# Shaping a minibinder for a Stappiaceae hydroperoxide regulator

A histidine, set among leucine, valine and phenylalanine side chains, marked the binding site on the organic hydroperoxide resistance transcriptional regulator from Stappiaceae. All structures and changes in binding described here were computed from predicted interfaces, not measured.

Target sequence: MQAMQASQVVKAIRKIVRAIDLRSREVSRLTGLTIPQIVVLQGIRDLGEVTTKALSDNADLSSATVVTILDKLEEKGLVERYRSVSDRRIVHAKLTKSGKEVASNLPGLLHEEFVRKFDDLNAEDRTHLVSSIEQIAEMMNAHKLDAAPILMTGKLSG

Starting minibinder: SEAEARRVLDRKQDDAMRGELTPGDIAEVLSALAELARSGEATRALSYLFNILYFYVDYRRAQQ

Co-folded model of the target and the binder:
Amino acid sequence: MQAMQASQVVKAIRKIVRAIDLRSREVSRLTGLTIPQIVVLQGIRDLGEVTTKALSDNADLSSATVVTILDKLEEKGLVERYRSVSDRRIVHAKLTKSGKEVASNLPGLLHEEFVRKFDDLNAEDRTHLVSSIEQIAEMMNAHKLDAAPILMTGKLSG
Amino acid sequence: SEAEARRVLDRKQDDAMRGELTPGDIAEVLSALAELARSGEATRALSYLFNILYFYVDYRRAQQ
């Protein structure tokens, strides 16, 4: 029956959210840091002295979010920032000595392992996973559009 | 487009960090992730997904 398969999809989504929540709690207990804070520290470790724009691209975080995370990391003494000599509008970030020690002992991250496993799949399996997510999104968008169109076309609209 | 999908994901990420991500946002997030993956950026799409979910669960935990 189609309802049993839909229930299985919902359960799978719940498992994903639960795994992320459990890992976030574990990492917080081990390090005192959130996973996004760790991602930014890793970005500075891997790229060296970097701009907030370079970190934003590396970590797939908005620039506003990177600035907020850098504020917190600086409060913890793990990062320091300074302005570019040639363009004072540009701010660079680098690890402190303490930040380098923390960055060398970071736990493995769940999403990094998942990305490696995804990249190790053959092209057919990767395409299948992407197509499945697209279909789920389209079903949710179609439902949303079905709820809205009466107001839009009644007048409106098109 | 890839650029539009990234703008949506950046915005929803910021919303999640502020505790303003809603159930209604999920379809928009999934649609933007699929667009990004279809443009050849599947690894970036996964990264955005995990970042949004981390902010979501972290905010909820901080409110307890």

The 64-residue binder had three helices. Helix 1 met target residues from Asp60 to Thr68, and helix 2 lay along the target helix bearing Val130, Ala137 and Met140. Helix 3 crossed the site, placing its Phe50 and Tyr54 against the target histidine, His111. Each mutant was made from, and compared with, the best design so far, called the template.

## 1. Binder positions 13, 27 and 57

The mutant carrying Gln13→Phe, Ala27→Ile and Val57→Thr ranked far lower than the starting design. Gln13 had hydrogen-bonded to the backbone of target Asp60 and Ser62, which a phenylalanine side chain cannot do. Ala27 and Val57 had rested against target Met140 and Asp21, respectively. The mutant could not be placed reliably, so the cause remained uncertain.

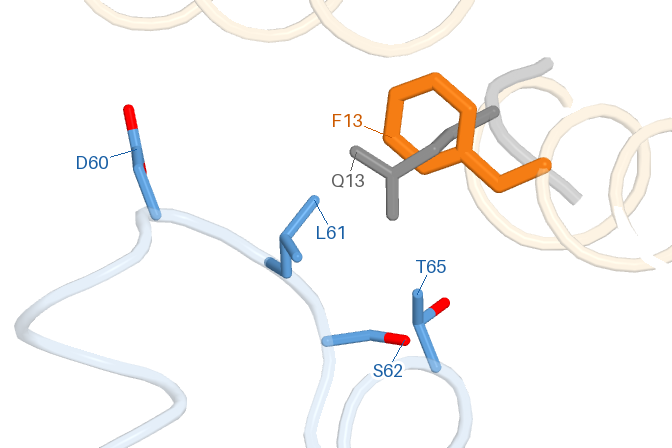
Gln13→Phe is shown with the old side chain in gray, the new one in orange, and target Asp60, Leu61, Ser62 and Thr65 in blue. Here and below, any dashes link polar atoms that lie close in one sampled model; some don't hold up in repeat predictions, and the text doesn't count them.

## 2. Binder positions 13, 30 and 54

Combining Gln13→Tyr, Leu30→Lys and Tyr54→Pro gave a far lower rank, with no dependable model of the complex. Tyr54 had touched target Ile20, Ile35 and Pro36 and hydrogen-bonded to His111. Proline removed that ring and probably disrupted helix 3, while lysine put a charge where leucine had met target Ala137.

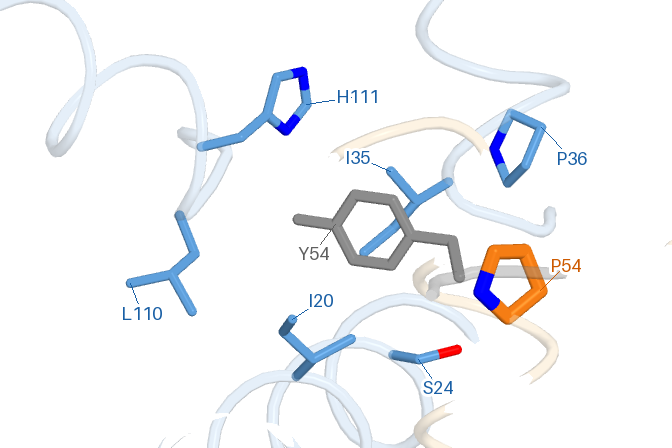
Tyr54→Pro is laid onto the earlier design's pose near target Ile20, Ile35, Pro36 and His111.

## 3. Binder positions 31, 43 and 48

With Ser31→Asp, Thr43→Ser and Tyr48→Arg, the design ranked far lower. Thr43 had hydrogen-bonded to target Asp119, Tyr48 had leaned on target Asp60, and Ser31 had only grazed the surface. Arginine might have suited the nearby aspartate, but no trustworthy pose emerged to explain the result.

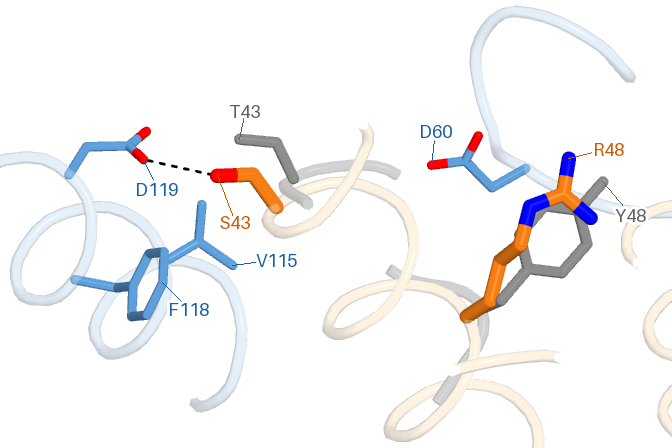
Thr43→Ser and Tyr48→Arg appear with target Asp60, Val115, Phe118 and Asp119.

## 4. Binder positions 25 and 43

Asp25→Pro with Thr43→Ser also ranked far below the template, and its placement was uncertain. Binder Asp25 had made no lasting target contact, so any harm from proline probably came through the shape of helix 2. Serine, which keeps threonine's hydroxyl but lacks its methyl group, could also have contributed.

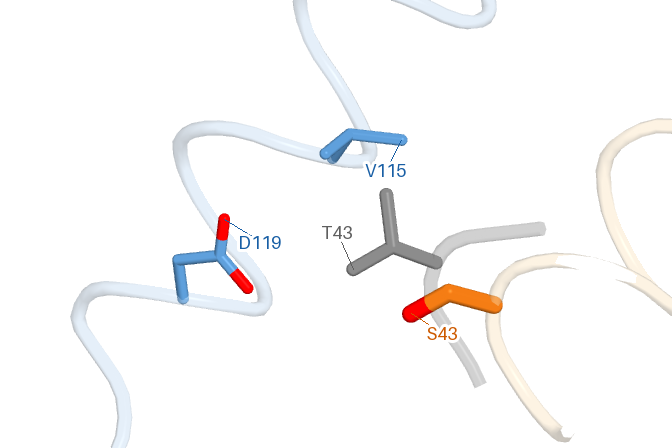
Thr43→Ser is shown beside target Val115 and Asp119.

## 5. Binder positions 47, 51 and 64

Ser47→Arg, Asn51→Phe and Gln64→Glu together ranked higher and were carried into the template. Arg47 replaced a hydrogen bond to target Asp60 with a salt bridge, and the previously unengaged position 64 formed another with target Arg25. Position 51 gave up hydrogen bonds to the target backbone but now reached target Pro36 and Val39 as well as Leu61, a nonpolar patch suited to a ring. Binder Leu30 also gained contact with target Ile133. Any of these changes could have helped.

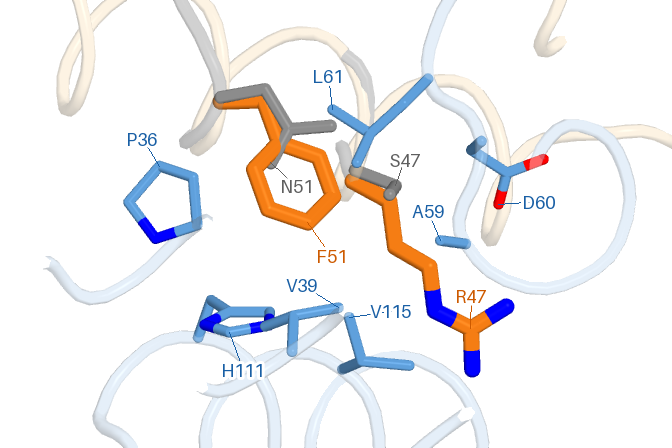
Asn51→Phe and Ser47→Arg appear with target Pro36, Val39, Asp60 and Leu61.

## 6. Binder positions 30, 57 and 61

The mutant with Leu30→Phe, Val57→Ala and Arg61→Ile ranked far lower than the new template. Leu30 had spanned target Ile133, Ala137 and Met140, whereas phenylalanine kept only Ala137, suggesting a poor fit. Ala57 no longer reached target Asp21, and Ile61 could not hydrogen-bond to target Ser24. The whole binder shifted and shed contacts elsewhere.

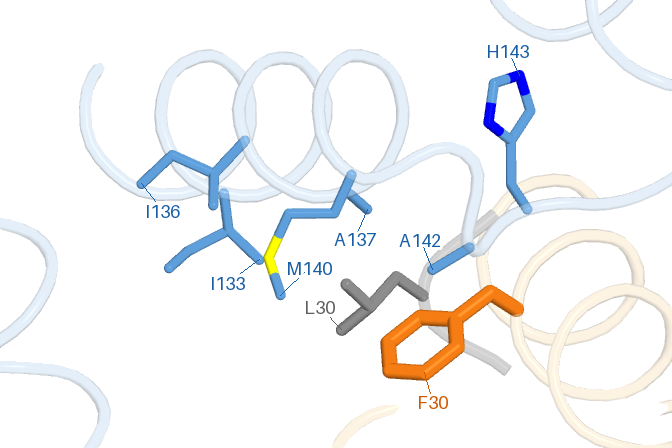
Leu30→Phe is shown against target Ile133, Ala137 and Met140.

## 7. Binder positions 53 and 56

Leu53→Lys and Tyr56→Leu sent the rank far lower, leaving no reliable pose. Leu53 had sat against target Ile20, a likely unfavorable neighbor for a charge. Tyr56 had touched target Leu151 and hydrogen-bonded to its backbone, a bond that a leucine side chain cannot supply.

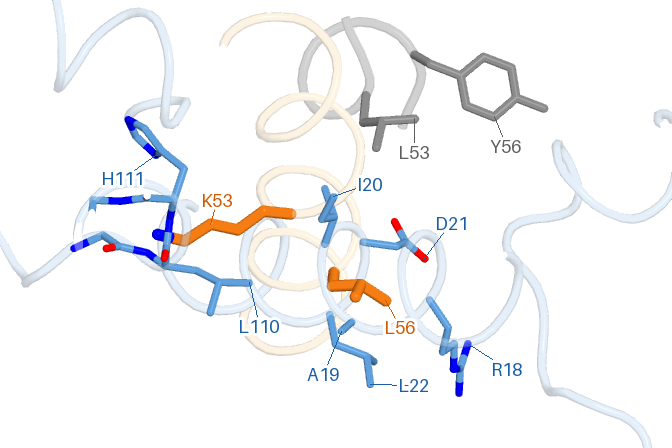
Tyr56→Leu and Leu53→Lys are laid onto the earlier design's pose near target Ile20, Asp21, Leu110 and His111.

## 8. Binder positions 14, 22 and 38

After Asp14→Asn, Thr22→Asp and Arg38→Met, the design ranked far lower. Despite its similar shape, Asn14 lost aspartate's hydrogen bonds to target Ser62 and Thr65, perhaps because hydroxyls pair better with a charged acceptor. Met38 forfeited the salt bridge with target Glu134, while position 22 had little contact to lose. The removal of these polar anchors was a plausible cause.

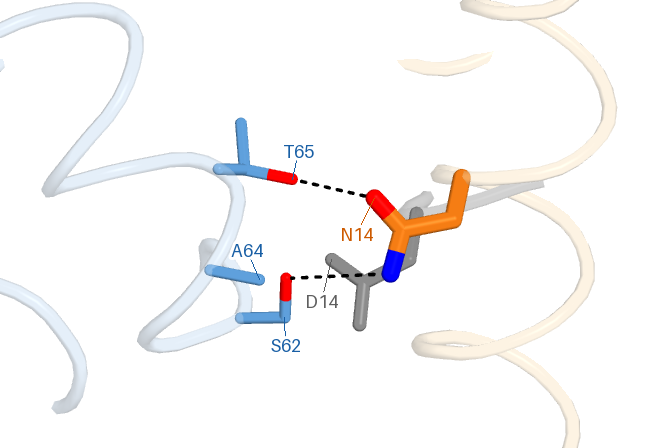
Asp14→Asn appears beside target Ser62, Ala64 and Thr65.

## 9. Binder positions 37, 46 and 51

Ala37→Gly, Leu46→Phe and Phe51→Met ranked about level with the template, which was retained. Met51 kept target Pro36 and Leu61 and exchanged Val39 for His111. Phe46 held target Phe114 and Phe118 but lost Val115, and Gly37 only brushed target Val130. Positions 46 and 51 thus seemed to accept more than one hydrophobic shape, although gains and losses might have cancelled.

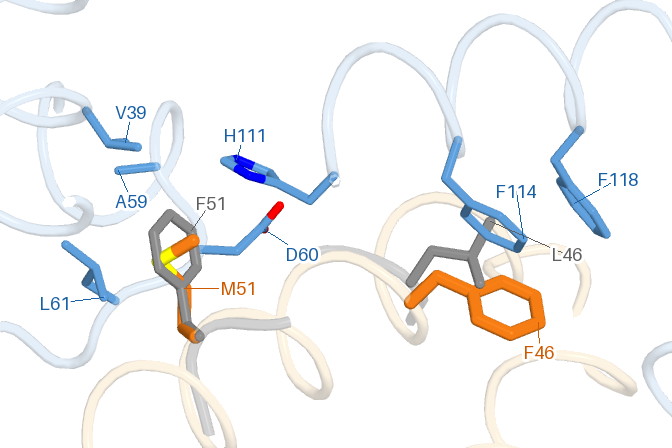
Phe51→Met and Leu46→Phe are shown with target Val39, Leu61, His111, Phe114 and Phe118.

## 10. Binder positions 43, 46 and 57

The combination of Thr43→Ser, Leu46→Phe and Val57→Met ranked lower. Ser43 preserved the hydrogen bond to target Asp119, but both it and Phe46 lost contact with target Val115. Met57 added target Val17, while helix 2 lost target Ile133 and Ala148. Uncovering Val115, or accommodating the longer methionine, may have outweighed the added reach.

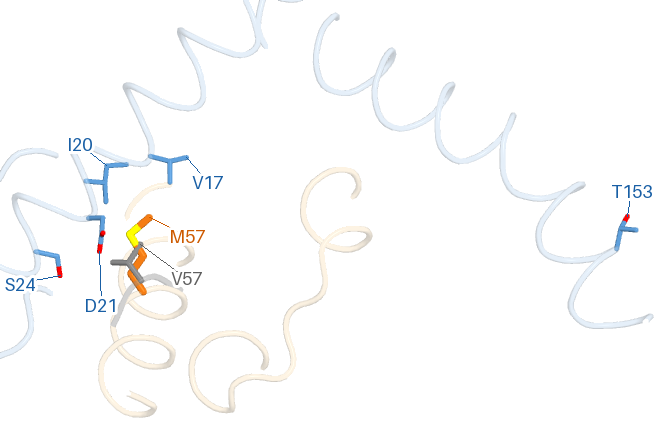
Val57→Met appears among target Val17, Ile20, Asp21 and Ser24.

## 11. Binder positions 30 and 60

Leu30→Ile paired with Arg60→Glu lowered the rank. Isoleucine, which branches closer to the backbone, kept target Ala137 and Met140 but missed Ile133, and binder Pro23, Ile26 and Ala37 also lost contacts. Position 60 went from skimming target Leu151 to having no stable partner. Looser seating of helix 2 was a possible explanation, despite a new salt bridge from binder Arg38 to target Glu138.

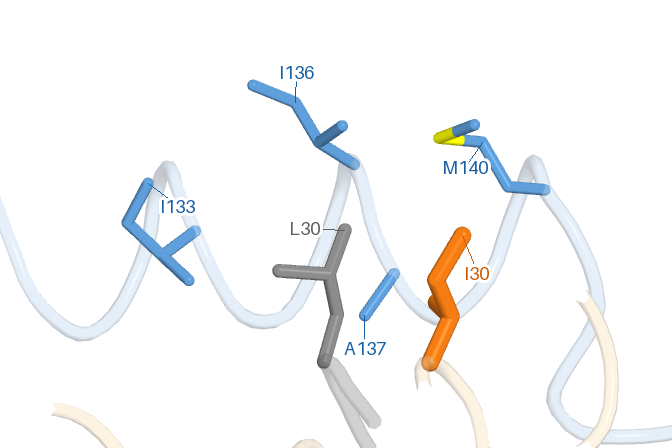
Leu30→Ile is shown with target Ile133, Ile136, Ala137 and Met140.

## 12. Binder positions 10 and 33

With Asp10→Thr and Leu33→Phe, the mutant ranked higher and became the template. Thr10 touched target Ser62, as aspartate had. Phe33 reached target Ile133, where leucine had made no consistent contact, and binder Phe51 and Val57 gained target His111 and Ile20, respectively. Broader nonpolar coverage probably helped, though neither edit was tested alone.

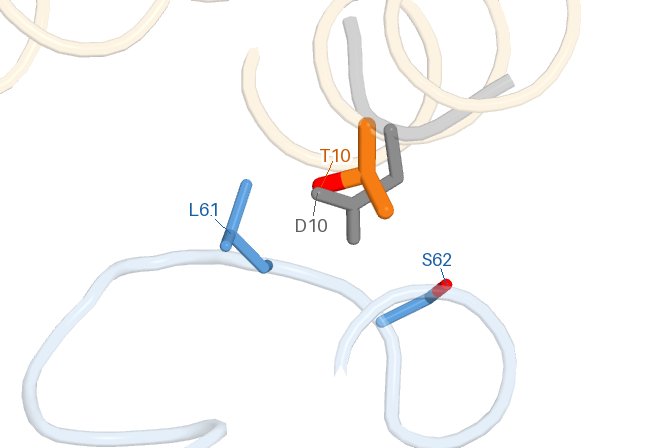
Asp10→Thr appears next to target Leu61 and Ser62.

## 13. Binder positions 46, 53 and 56

Leu46→Ile, Leu53→Phe and Tyr56→Phe produced a higher rank, and all were carried forward. Ile46 retained target Phe114, Val115 and Phe118, while Phe53 covered target Val17 in addition to Ile20. Tyr56 had only grazed Val17 in the template, but Phe56 settled against target Val17, Leu151 and Thr153. Binder Pro23 also met target Ala147, Ala148 and Leu151. This largely hydrophobic cluster apparently outweighed losses that included the hydrogen bond from binder Thr43 to target Asp119.

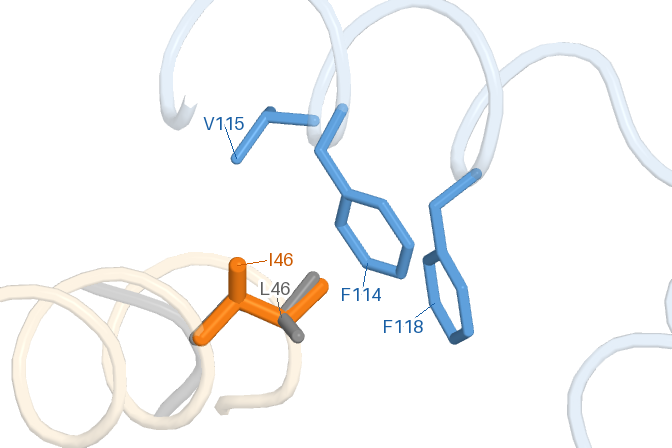
Leu46→Ile is shown against target Phe114, Val115 and Phe118.

## 14. Binder positions 44 and 46

Arg44→Asn and Ile46→Trp left the rank about unchanged and were not adopted. Asn44 lost the salt bridge with target Asp60. Trp46 kept both target phenylalanines and traded Val115 for Leu129 and Ile133. The pocket appeared to have room for a large ring, whose contacts may have offset the lost charge pair.

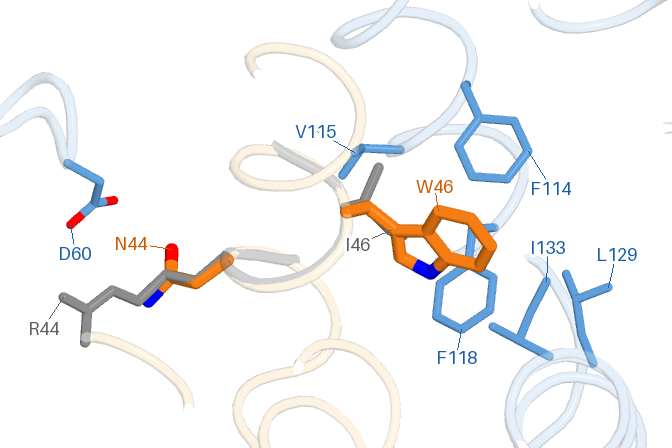
Ile46→Trp and Arg44→Asn appear with target Asp60, Phe114, Phe118, Leu129 and Ile133.

## 15. Binder positions 31, 48 and 61

The mutant bearing Ser31→Leu, Tyr48→Lys and Arg61→His ranked roughly alongside the template and did not replace it. Leu31 rested on target Ala137, and Lys48 formed a salt bridge with target Asp60 as binder Arg47 lost its own. His61 hydrogen-bonded to target Asp21 and Arg25, while target Ser24 lost its bonds to binder positions 58 and 61. Polar contacts seemed to have been redistributed without net benefit.

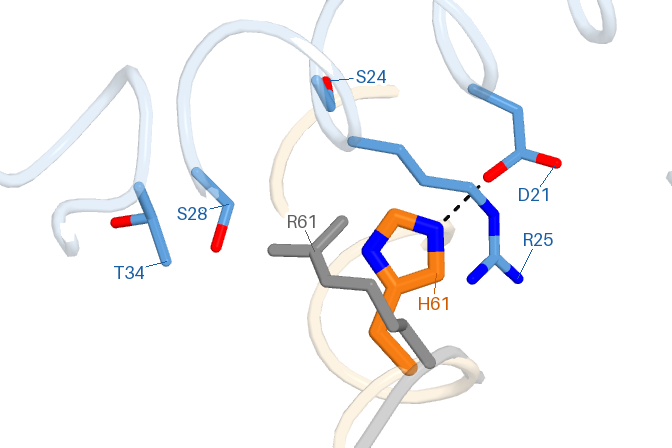
Arg61→His is shown near target Asp21, Ser24 and Arg25.

## 16. Binder positions 50, 54 and 58

Phe50→Tyr, Tyr54→Leu and Asp58→Asn together ranked far lower. Leu54 lost target Pro36 and His111, including hydrogen bonds to the histidine's side chain and backbone. Tyr50 brought a hydroxyl into mostly nonpolar surroundings and lost target Phe114, and Asn58 dropped the bond to target Ser24. Losing Tyr54 looked especially costly, but its share could not be separated.

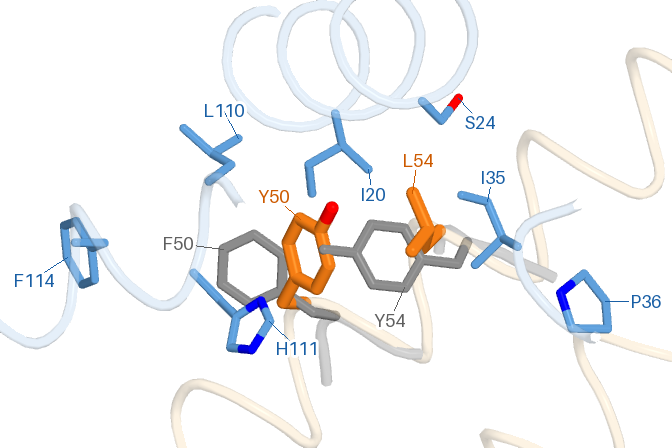
Tyr54→Leu and Phe50→Tyr appear among target Ile20, Ile35, Pro36, His111 and Phe114.

## 17. Binder positions 56 and 61

Introducing Phe56→Asp and Arg61→Leu resulted in a far lower rank. Asp56 abandoned target Val17, Leu151 and Thr153, a surface probably too nonpolar for a carboxylate, and binder Pro23 lost its neighboring contacts. Leu61 still touched target Arg25 but could not hydrogen-bond to target Ser24.

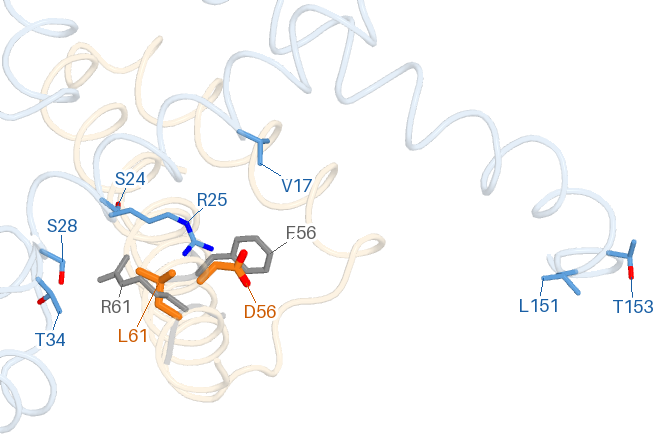
Arg61→Leu and Phe56→Asp are shown with target Val17, Ser24, Arg25, Leu151 and Thr153.

## What the predictions favored

Mutant 13 was the best design, ranking far higher than the start with a confidently predicted interface. It carried Asp10→Thr, Leu33→Phe, Leu46→Ile, Ser47→Arg, Asn51→Phe, Leu53→Phe, Tyr56→Phe and Gln64→Glu.

Final sequence: SEAEARRVLTRKQDDAMRGELTPGDIAEVLSAFAELARSGEATRAIRYLFFIFYFFVDYRRAQE

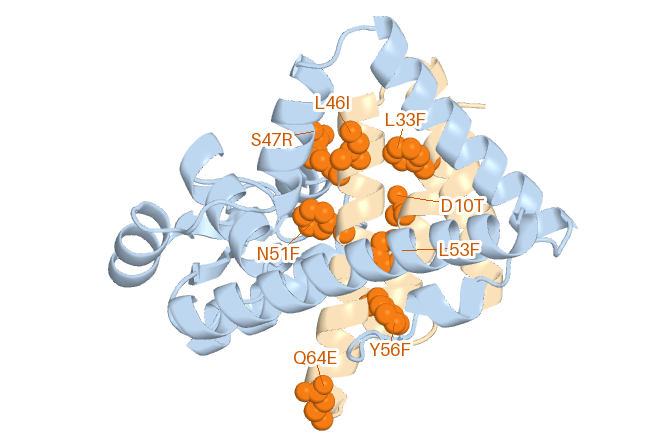
The final complex shows the target in pale blue and the binder in pale orange, with side chains that differ from the start as orange spheres.

Because edits always came in groups, preferences at single positions remained inferences. The predictions chiefly favored an aromatic helix 3, with Phe50 and a hydrogen-bonding Tyr54 at target His111, Phe51 and Phe55 over target Pro36 and Leu61, and Phe53 and Phe56 around target Val17. Methionine seemed acceptable at binder position 51, and position 46 accommodated hydrophobic residues as large as tryptophan. On helix 2, Leu30 and Phe33 suited the surface around target Ile133.

Around this core, the favored designs matched polar partners: binder Asp14 with target Ser62 and Thr65, Arg38 with target Glu134, positive residues near target Asp60, and Glu64 with target Arg25. Binder position 61 fared best with a side chain able to hydrogen-bond.

The predictions argued against new prolines in helices, charges at the nonpolar binder positions 30, 53 and 56, and purely aliphatic side chains at position 61. Every mutant that replaced binder Gln13, Leu30, Thr43, Tyr54 or Val57 ranked lower, so even conservative edits there warranted caution.